A binder for the peptidase C51 domain of SsaALP, a probable autolysin of Staphylococcus aureus, has to satisfy several kinds of chemistry at once. The site combines a helix bearing lysine, tyrosine and asparagine side chains with small nonpolar residues and neighboring loops. Covering the nonpolar surface releases water, but any charged or polar group buried along with it needs a new partner.

The target sequence is: TPTATTGSNGNASSFNHQNLYTAGQCTWYVFDRRAQAGSPISTYWSDAKYWAGNAANDGYQVNNTPSVGSIMQSTPGPYGHVAYVERVNGDGSILISEMNYTYGPYNMNYRTIPASEVSSYAFIH

The starting binder is an antibody Fv with these heavy chain (HC) and light chain (LC) variable domains: VH: QVELVQSGAEVKKPGESLKISCKGSGYDFQYFWIGWVRQAPGKGLEWMGEIYAALGSIEYSPSFQGQVTISADKSISTAYLQWSSLKASDTAMYYCARTLYAKIAFDYWGQGTLVTVSS VL: DIALTQPASVSGSPGQSITISCTGTSSDVGTWNYVSWYQQHPGKAPKLMIYEDSKRPSGVSNRFSGSKSGNTASLTISGLQAEDEADYYCSSDVSIDVILVFGGGTKLTVL

Here is the predicted structure of the unmutated complex.
């Protein structure tokens, strides 16, 4: 086999996905969570408030409908916020995971978003 | 091809209202911030604020907070800049511009709308 | 006082290289983020020439280069040509605020 001649150590190509988002921030968390789920995204989308447009430019689908594994974007504060959709419930509510929302940098939490509020968010698939 | 087309030039009197427009095409308009930039005659560029039509989010420069209204209609891919009562000092060229990748990089600009306010 | 200071004018002859500076005021509100540069010919809308300190958009000549050190960014135009005569603006923001600031502009004259 072409061992690796290159690649194998380079199959460390899995190591090519550096997370350049600021550690402890929502963007940093979501990048890693998407990678963990097998749905990697760019490390170059800047502040969360810009993610939907940057994702659309990179060919990702963006709309107002959640799916498991999608990224929920909102625009609070100067930088915006992103979260990962862990589950979509039968009543249309969603469970999200996120970082730096409730307890500051590096602190993860879960929230349930009521179905009535889901249309207030953009979703990047 | 991304394009931003603005409404035509306006000549107004002090005290009149005005709403100018910026229509985007060639991309998914609602998911990109649209900024408004003023340039008074012979002067430099001033950022007025920006809008994210998808979620209705608006940011204003402190210098323009309360002085203008920024809005959008995502169903027709159009952003607006509006005055309730124009002043002579509002005479300027007004540009809309699209942001991409970073909050300060305007990669596409409208052609500008000249607003002249004189008694 | 949050401001980006540029020289009011610079001049050069065809073929020369020139540099336009953009210096952010010192401030307790944070550090200056990415710098962009815009070229504006009379009567025309600005055109993005440099973003993220040193990157060029597609279609912008490699005669234009950007750099940043500390609170000062620089736009360098090599091989100056008559069509480079225009006004040039830098822009940036401070890390604590989301407020975008443009520099006062520099008129480049090609003699």
């Amino acid at each position: 086999t072409p061992t690796a001649t290159t690649g194998s150590n380079g199959n460390a190509s899995s190591f090519n996905h550096q997370n350049l988002y600021t550690a402890g921030q929502c963007t940093w968390y979501v990048f890693d969570r998407r990678a963990q789920a097998g749905s990697p995204i760019s490390t170059y989308w800047s502040d969360a408030k810009y993610w939907a447009g940057n994702a659309a430019n990179d060919g990702y689908q963006v709309n107002n409908t959640p799916s498991v594994g999608s990224i929920m974007q909102s625009t609070p504060g100067p930088y915006g916020h992103v979260a990962y959709v862990e589950r979509v419930n039968g009543d249309g509510s969603i469970l999200i995971s996120e970082m730096n929302y409730t307890y500051g940098p590096y602190n993860m939490n879960y929230r349930t978003i009521p179905a009535s509020e889901v249309s207030s968010y953009a979703f990047i698939h | 091809q991304v394009e931003l087309v603005q409404s035509g030039a306006e000549v107004k009197k002090p005290g009149e209202s005005l709403k100018i427009s910026c229509k985007g095409s060639g991309y998914d308009f609602q998911y990109f911030w649209i900024g408004w930039v003023r340039q008074a005659p012979g002067k430099g560029l001033e950022w007025m604020g920006e809008i994210y039509a998808a979620l209705g989010s608006i940011e204003y420069s402190p210098s323009f907070q309360g002085q203008v209204t920024i809005s959008a209609d995502k169903s027709i891919s159009t952003a607006y800049l509006q005055w309730s009562s124009l002043k002579a000092s509002d005479t300027a060229m007004y540009y809309c511009a699209r942001t991409l990748y970073a909050k300060i990089a305007f990669d596409y600009w409208g052609q500008g709308t000249l607003v002249t306010v004189s008694s | 006082d949050i401001a980006l200071t540029q020289p009011a004018s610079v001049s050069g002859s065809p073929g020369q290289s020139i540099t336009i500076s953009c210096t952010g005021t010192s401030s307790d509100v944070g550090t200056w983020n990415y710098v962009s540069w815009y070229q504006q010919h009379p009567g025309k809308a600005p055109k993005l020439m440099i973003y993220e300190d040193s990157k060029r958009p597609s279609g912008v000549s490699n005669r234009f280069s950007g750099s940043k050190s500390g609170n000062t960014a620089s736009l360098t135009i090599s091989g100056l040509q008559a069509e480079d005569e225009a006004d040039y603006y830098c822009s940036s923001d401070v890390s604590i605020d989301v407020i975008l600031v443009f520099g006062g502009g520099t008129k480049l004259t090609v003699l």

Numbering runs sequentially along each chain, and binder residues carry the label HC or LC. All structures and binding outcomes described here are computational predictions, not measurements. Each variant is made from, and compared with, the best design so far, called the working design.

## Variant 1: HC 102

The first mutation is A to S at HC position 102, where alanine only grazes target S46 and Y50. The variant is a better predicted binder and becomes the working design. Serine makes the same marginal contacts. Its hydroxyl may suit these polar surroundings, but no new interaction accounts for the gain.

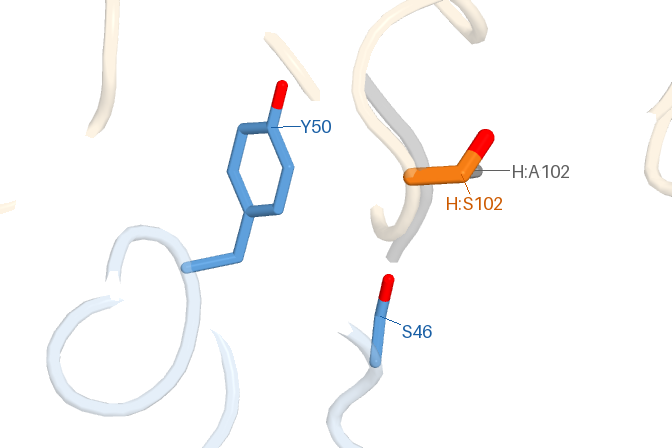
A to S at HC position 102 beside target S46 and Y50, with the old side chain gray, the new one orange and target residues blue. The close-ups each come from a single predicted structure, whose polar contacts are dashed; the text follows the consensus of the predictions, so the two can differ.

## Variant 2: HC 31 and 101

This variant pairs Y to F at HC position 31 with Y to H at HC position 101. HC Y31 rests against target A52, V62, N63 and A122 and shares a backbone hydrogen bond with G53, while HC Y101 has a backbone hydrogen bond to target N54. Predicted binding is about the same, so neither mutation is kept. These contacts persist, and LC I96 gains a backbone hydrogen bond to target Y79. Ring packing and backbone bonds plausibly need neither tyrosine hydroxyl.

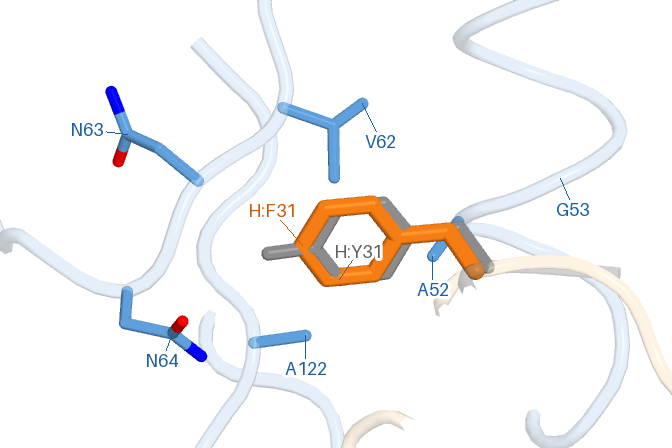
Y to F at HC position 31, with target A52, G53, V62, N63 and A122.

## Variant 3: HC 102

The serine lying lightly against target S46 and Y50 is mutated, S to G at HC position 102. This is predicted to destabilize the complex severely, and no reliable binding arrangement emerges. Since so little contact is at stake, the likelier cause is that glycine makes the HC CDR3 loop too flexible.

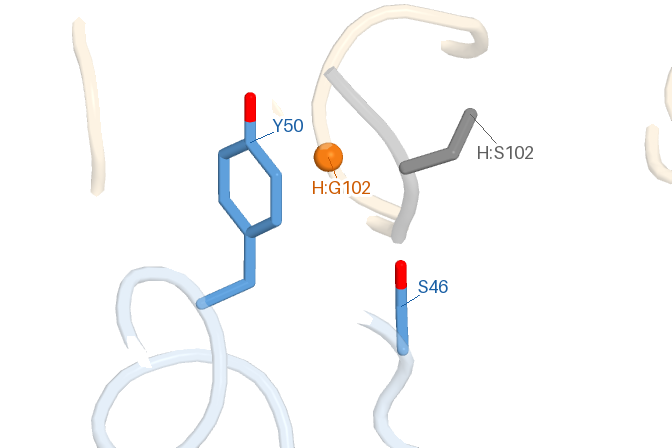
S to G at HC position 102, near target S46 and Y50.

## Variant 4: HC 31

Y to F at HC position 31 now appears alone, on the target patch formed by A52, V62, N63 and A122. The mutation is predicted to be harmless but brings no clear gain, and tyrosine stays. Phenylalanine preserves the packing and the backbone bond to target G53, suggesting that the ring does the work. Contacts gained elsewhere, including HC W33 against target T75, make no evident difference.

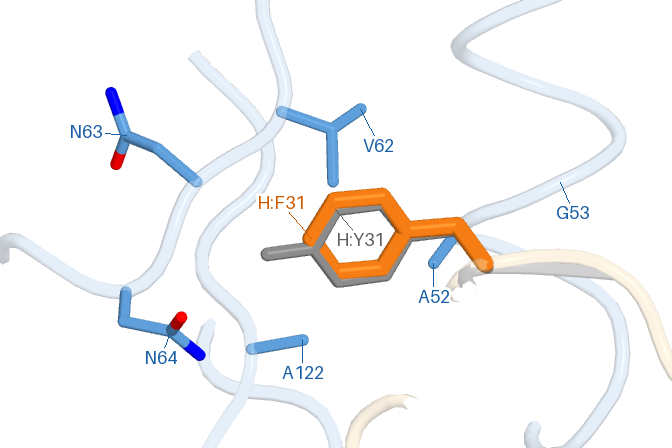
Y to F at HC position 31, among target A52, V62, N63 and A122.

## Variant 5: HC 32 and 33

Adjacent aromatics change together: F to L at HC position 32 and W to Y at HC position 33. The phenylalanine covers target G53, A56 and N57, while the tryptophan lies against K49 and Y50 and hydrogen bonds to the K49 backbone. The result is a much poorer predicted binder that cannot be placed with confidence. Smaller side chains probably cover the helix less well, and tyrosine may not reproduce the indole hydrogen bond, though the two effects cannot be separated.

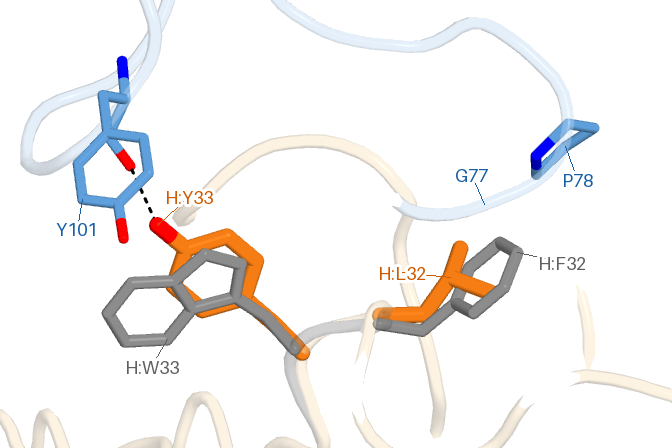
F to L at HC position 32 and W to Y at 33, with target G77, P78 and Y101 and the old binder overlaid on the new pose.

## Variant 6: HC 55 and 57

L to Q at HC position 55 accompanies S to A at HC position 57. The leucine contacts target S74 and Y121, and the serine touches and hydrogen bonds to target T75. The pair is predicted to weaken binding greatly, leaving the orientation uncertain. Either a polar amide at a packing position or the loss of the serine hydroxyl could be responsible.

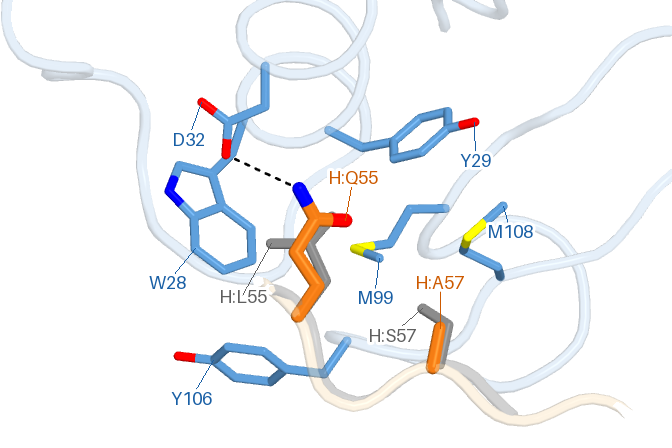
L to Q at HC position 55 and S to A at 57, with target W28, Y29, D32 and Y106 and the old binder overlaid on the new pose.

## Variant 7: HC 102 and LC 98

Here S to W at HC position 102 joins V to W at LC position 98. The serine skims target S46 and Y50, and the valine sits against target P78. Together they are predicted to be very harmful, with no dependable model of the complex. One or both indoles may be too bulky for the available space.

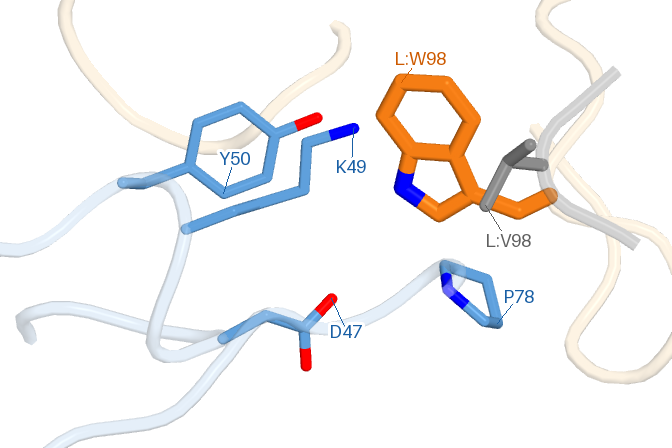
V to W at LC position 98, with target D47, K49, Y50 and P78.

## Variant 8: HC 52 and LC 31

The mutations are Y to F at HC position 52 and T to V at LC position 31. The tyrosine contacts target Q73 and T75 and hydrogen bonds to Q73, whereas the threonine has no persistent target contact. This variant is a far poorer predicted binder. HC F52 lies against target A52 and T75 without the Q73 bond, and LC V31 remains unengaged. The lost bond is a plausible cause, but an indirect effect of the LC mutation is also possible.

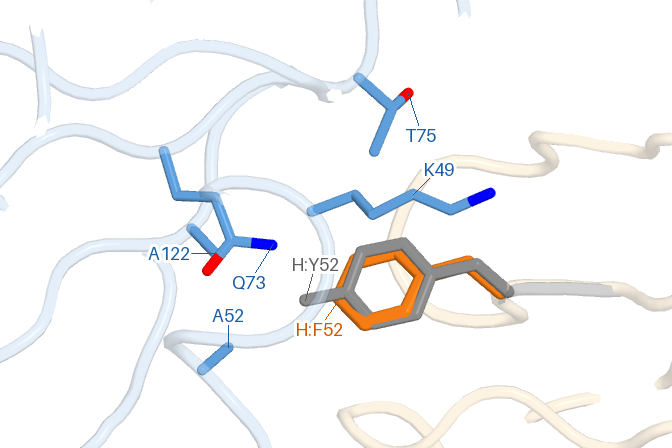
Y to F at HC position 52, with target A52, Q73 and T75.

## Variant 9: HC 32

F to V at HC position 32 removes the ring covering target G53, A56 and N57. Predicted binding is essentially unchanged, and phenylalanine is retained. Valine only brushes target G53, and HC K103 loses contact with target Y50, but HC Y101 and S102 settle against target N54 and S46, perhaps in compensation. This tolerance hints that the tryptophan mutation mattered more in variant 5.

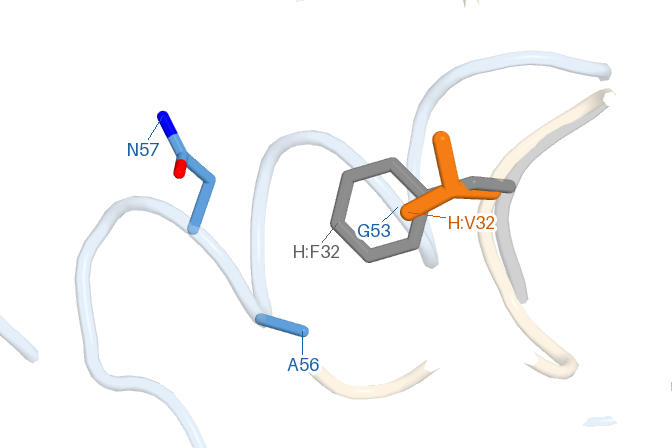
F to V at HC position 32, beside target G53, A56 and N57.

## Variant 10: HC 31 and LC 98

Y to F at HC position 31, on the patch around target V62, is combined with V to H at LC position 98, next to target P78. The combination is predicted to strengthen binding, and both mutations enter the working design. Each new residue keeps its predecessor's contacts. Because the HC mutation alone was neutral, the gain probably involves histidine, whose flat ring may fit well against proline, although the two could act together.

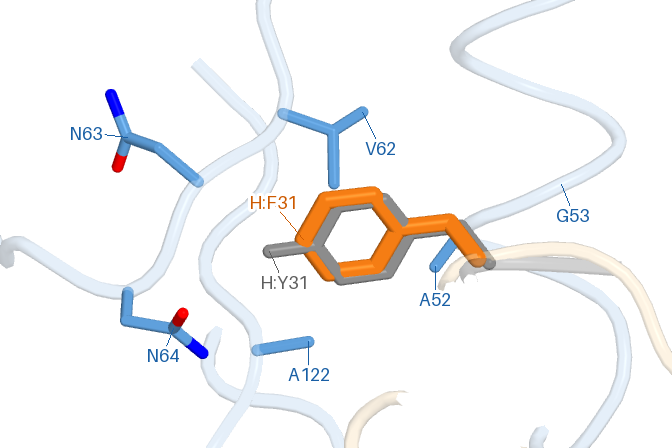
Y to F at HC position 31, facing target A52, V62, N63 and A122.

## Variant 11: HC 101

Y to S at HC position 101 shrinks a residue that makes backbone hydrogen bonds to target S46 and N54. It is predicted to destabilize the complex markedly. Serine contacts and hydrogen bonds to target N54 and N57, and HC I104 reaches target Y50, yet HC T99 and K103 lose their packing against Y50 and LC H98 leaves target P78. The new bonds apparently do not repay this wider rearrangement.

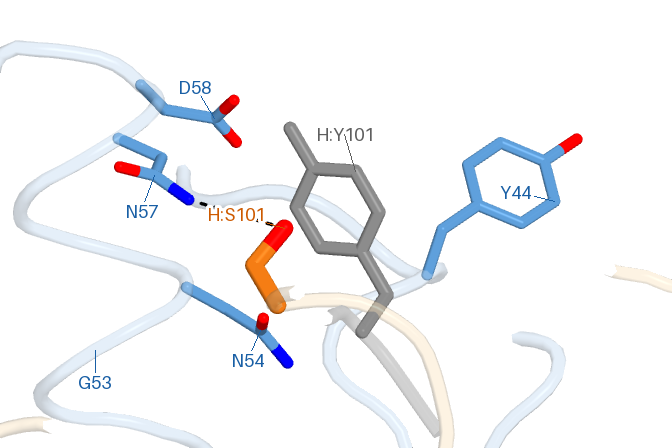
Y to S at HC position 101, with target Y44, G53, N54 and N57.

## Variant 12: LC 98

H to Y at LC position 98 enlarges the ring resting on target P78. Predicted binding weakens, so histidine stays. Tyrosine instead contacts target D47 and Y50 and hydrogen bonds to D47, while HC T99 and K103 lose their packing against Y50. The longer side chain seems to compete for surface that the HC already uses.

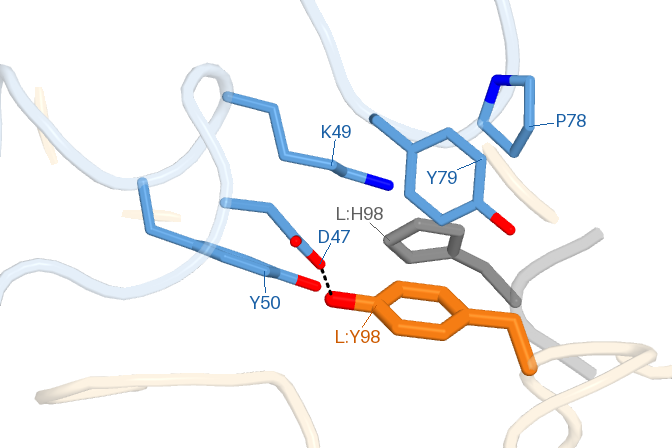
H to Y at LC position 98, with target D47, Y50, P78 and Y79.

## Variant 13: HC 31 and 103

F to Y at HC position 31, on the patch around target V62, comes with K to H at HC position 103. The lysine forms a salt bridge with target D47 and lies along Y50. The variant is a much poorer predicted binder, with no trustworthy placement. Histidine, shorter and mostly uncharged, is unlikely to replace that salt bridge, though the restored tyrosine may share the cost.

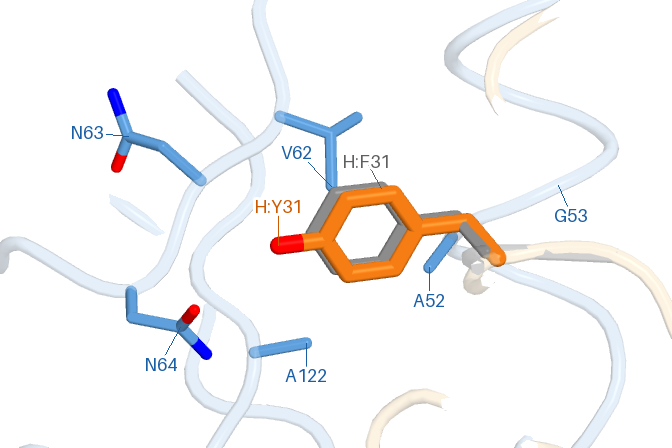
F to Y at HC position 31, with target A52, G53, V62 and A122.

## Variant 14: HC 99

T to I at HC position 99 alters a side chain that touches target Y50. The mutation is predicted to stabilize the complex and is carried forward. Isoleucine meets the same tyrosine. It keeps threonine's branched shape but offers more hydrocarbon and no hydroxyl, which likely makes a better partner for an aromatic ring.

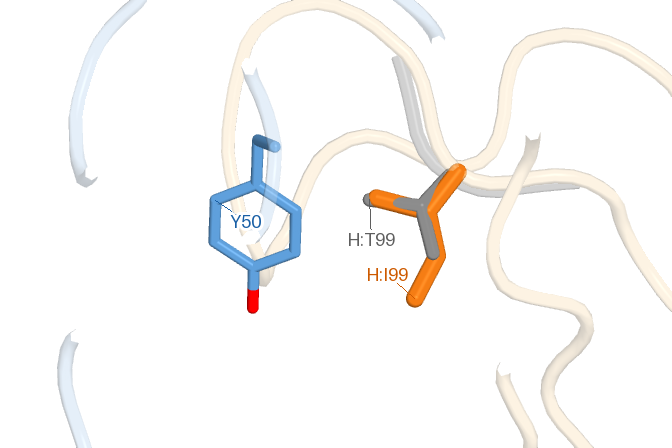
T to I at HC position 99, beside target Y50.

## Variant 15: HC 59

E to Q at HC position 59 neutralizes a glutamate that forms a salt bridge with target K49. This is predicted to weaken binding sharply. Glutamine still hydrogen bonds to the lysine, but LC H98 loses contact with target P78. As glutamate and glutamine are nearly the same size, the negative charge appears to be what matters.

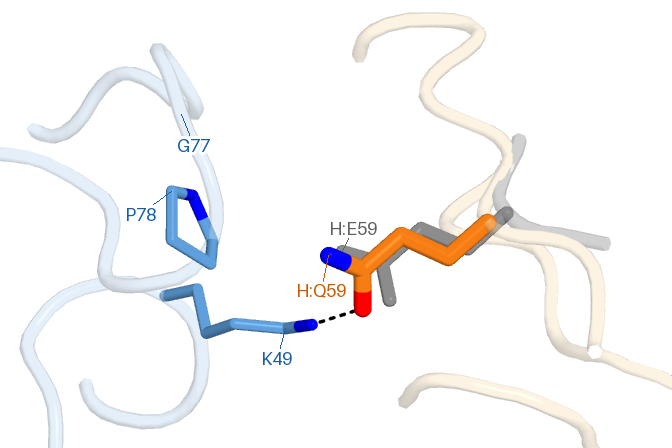
E to Q at HC position 59, with target K49, G77 and P78.

## Variant 16: HC 31

F to Y at HC position 31, by itself, returns a hydroxyl to the ring against target A52, V62, N63 and A122. The reversal is predicted to be harmful. The contacts are unchanged and do not explain why. Since the two residues were interchangeable in variant 4, the preference may depend on the mutations since acquired at LC 98 and HC 99.

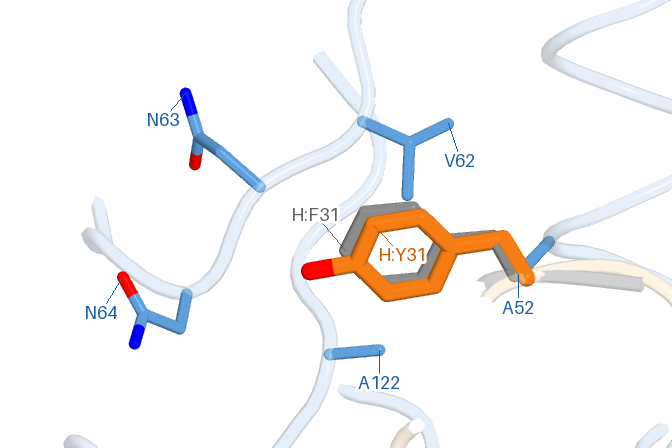
F to Y at HC position 31, among target A52, V62, N63, N64 and A122.

## Variant 17: HC 31 and 52

F to Y at HC position 31, on that same patch, is paired with Y to F at HC position 52, where tyrosine touches target T75 and hydrogen bonds to Q73. A poorer predicted binder results. HC Y31 keeps the existing contacts, while HC F52 again trades target Q73 for A52. The reversal alone was similarly unfavorable, so the value of the Q73 bond remains unresolved.

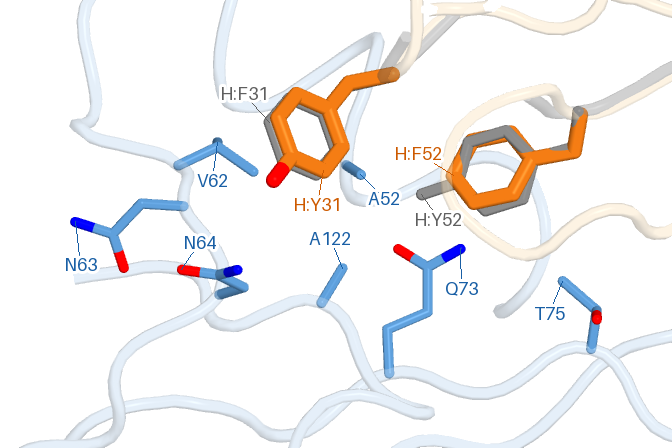
F to Y at HC position 31 and Y to F at 52, with target A52, V62, Q73 and T75.

## Variant 18: HC 31

F to V at HC position 31 puts a small branched side chain in place of the ring spanning target A52, V62, N63 and A122. The mutation is predicted to be highly harmful. The binder adopts a different pose, with valine touching only target N63 and the backbone bond to G53 gone. A ring may be needed to bridge this patch and hold the antibody's orientation.

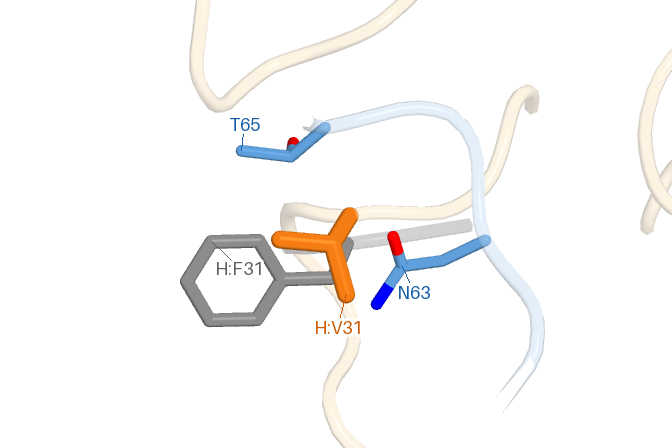
F to V at HC position 31, with target N63 and T65 and the old binder overlaid on the new pose.

## Variant 19: HC 102

S to T at HC position 102 adds a methyl group to the residue grazing target S46 and Y50. It is predicted to weaken binding, and serine remains. Threonine makes equally faint contacts, while LC H98 separates from target P78. Branching may disturb the loop enough to shift the neighboring chain.

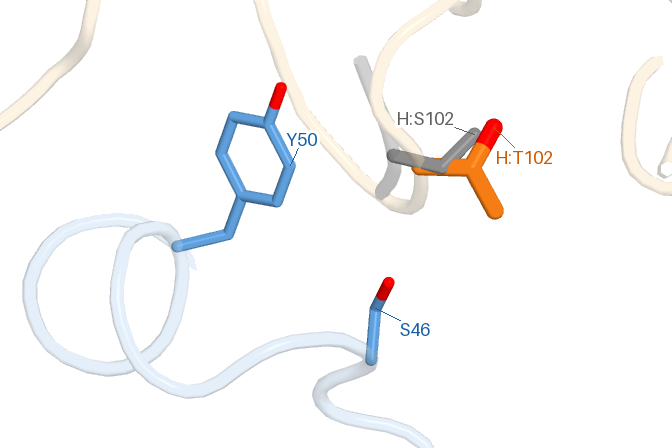
S to T at HC position 102, near target S46 and Y50.

## What the predictions favor

The best design overall is variant 14, a far better predicted binder than the starting Fv, with a confidently modelled interface. It carries Y to F at position 31, T to I at position 99 and A to S at position 102 in the HC, and V to H at position 98 in the LC.

Its sequence is: VH: QVELVQSGAEVKKPGESLKISCKGSGYDFQFFWIGWVRQAPGKGLEWMGEIYAALGSIEYSPSFQGQVTISADKSISTAYLQWSSLKASDTAMYYCARILYSKIAFDYWGQGTLVTVSS VL: DIALTQPASVSGSPGQSITISCTGTSSDVGTWNYVSWYQQHPGKAPKLMIYEDSKRPSGVSNRFSGSKSGNTASLTISGLQAEDEADYYCSSDVSIDHILVFGGGTKLTVL

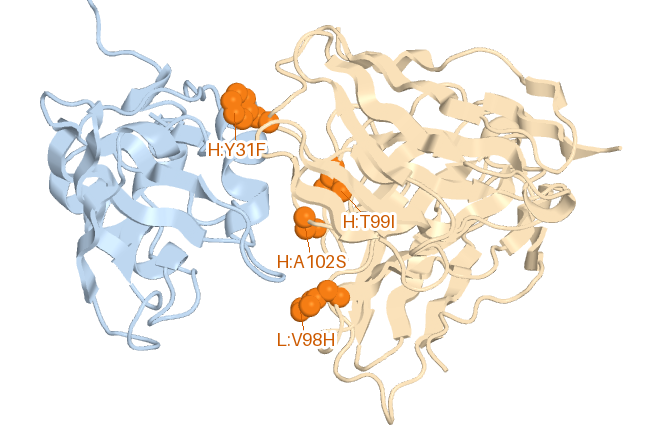
The whole final complex, with the target pale blue, the binder pale orange and side chains that differ from the start as orange spheres.

The predictions favor an aromatic ring at HC 31, preferably phenylalanine in this background, across target A52, V62, N63 and A122. Target Y50 suits nonpolar isoleucine at HC 99, and target K49 calls for a negative charge at HC 59, alongside the untested salt bridge from HC E50. Histidine is the preferred residue at LC 98, where it finally lies against target P78 and Y79 and hydrogen bonds to Y79. Tyrosine at HC 101 and serine at HC 102 are also favored, probably for the loop shape they support.

HC W33, Y52, L55, S57 and K103 all contact the target and are prudent to keep, although they were mutated only in pairs. HC K103 also ends up near the like charge of target K49, without its earlier salt bridge. HC 32 appears more permissive. The predictions argue against shrinking HC 31 or 101, neutralizing HC 59, enlarging LC 98 beyond histidine, and placing glycine or a side chain bulkier than serine at HC 102.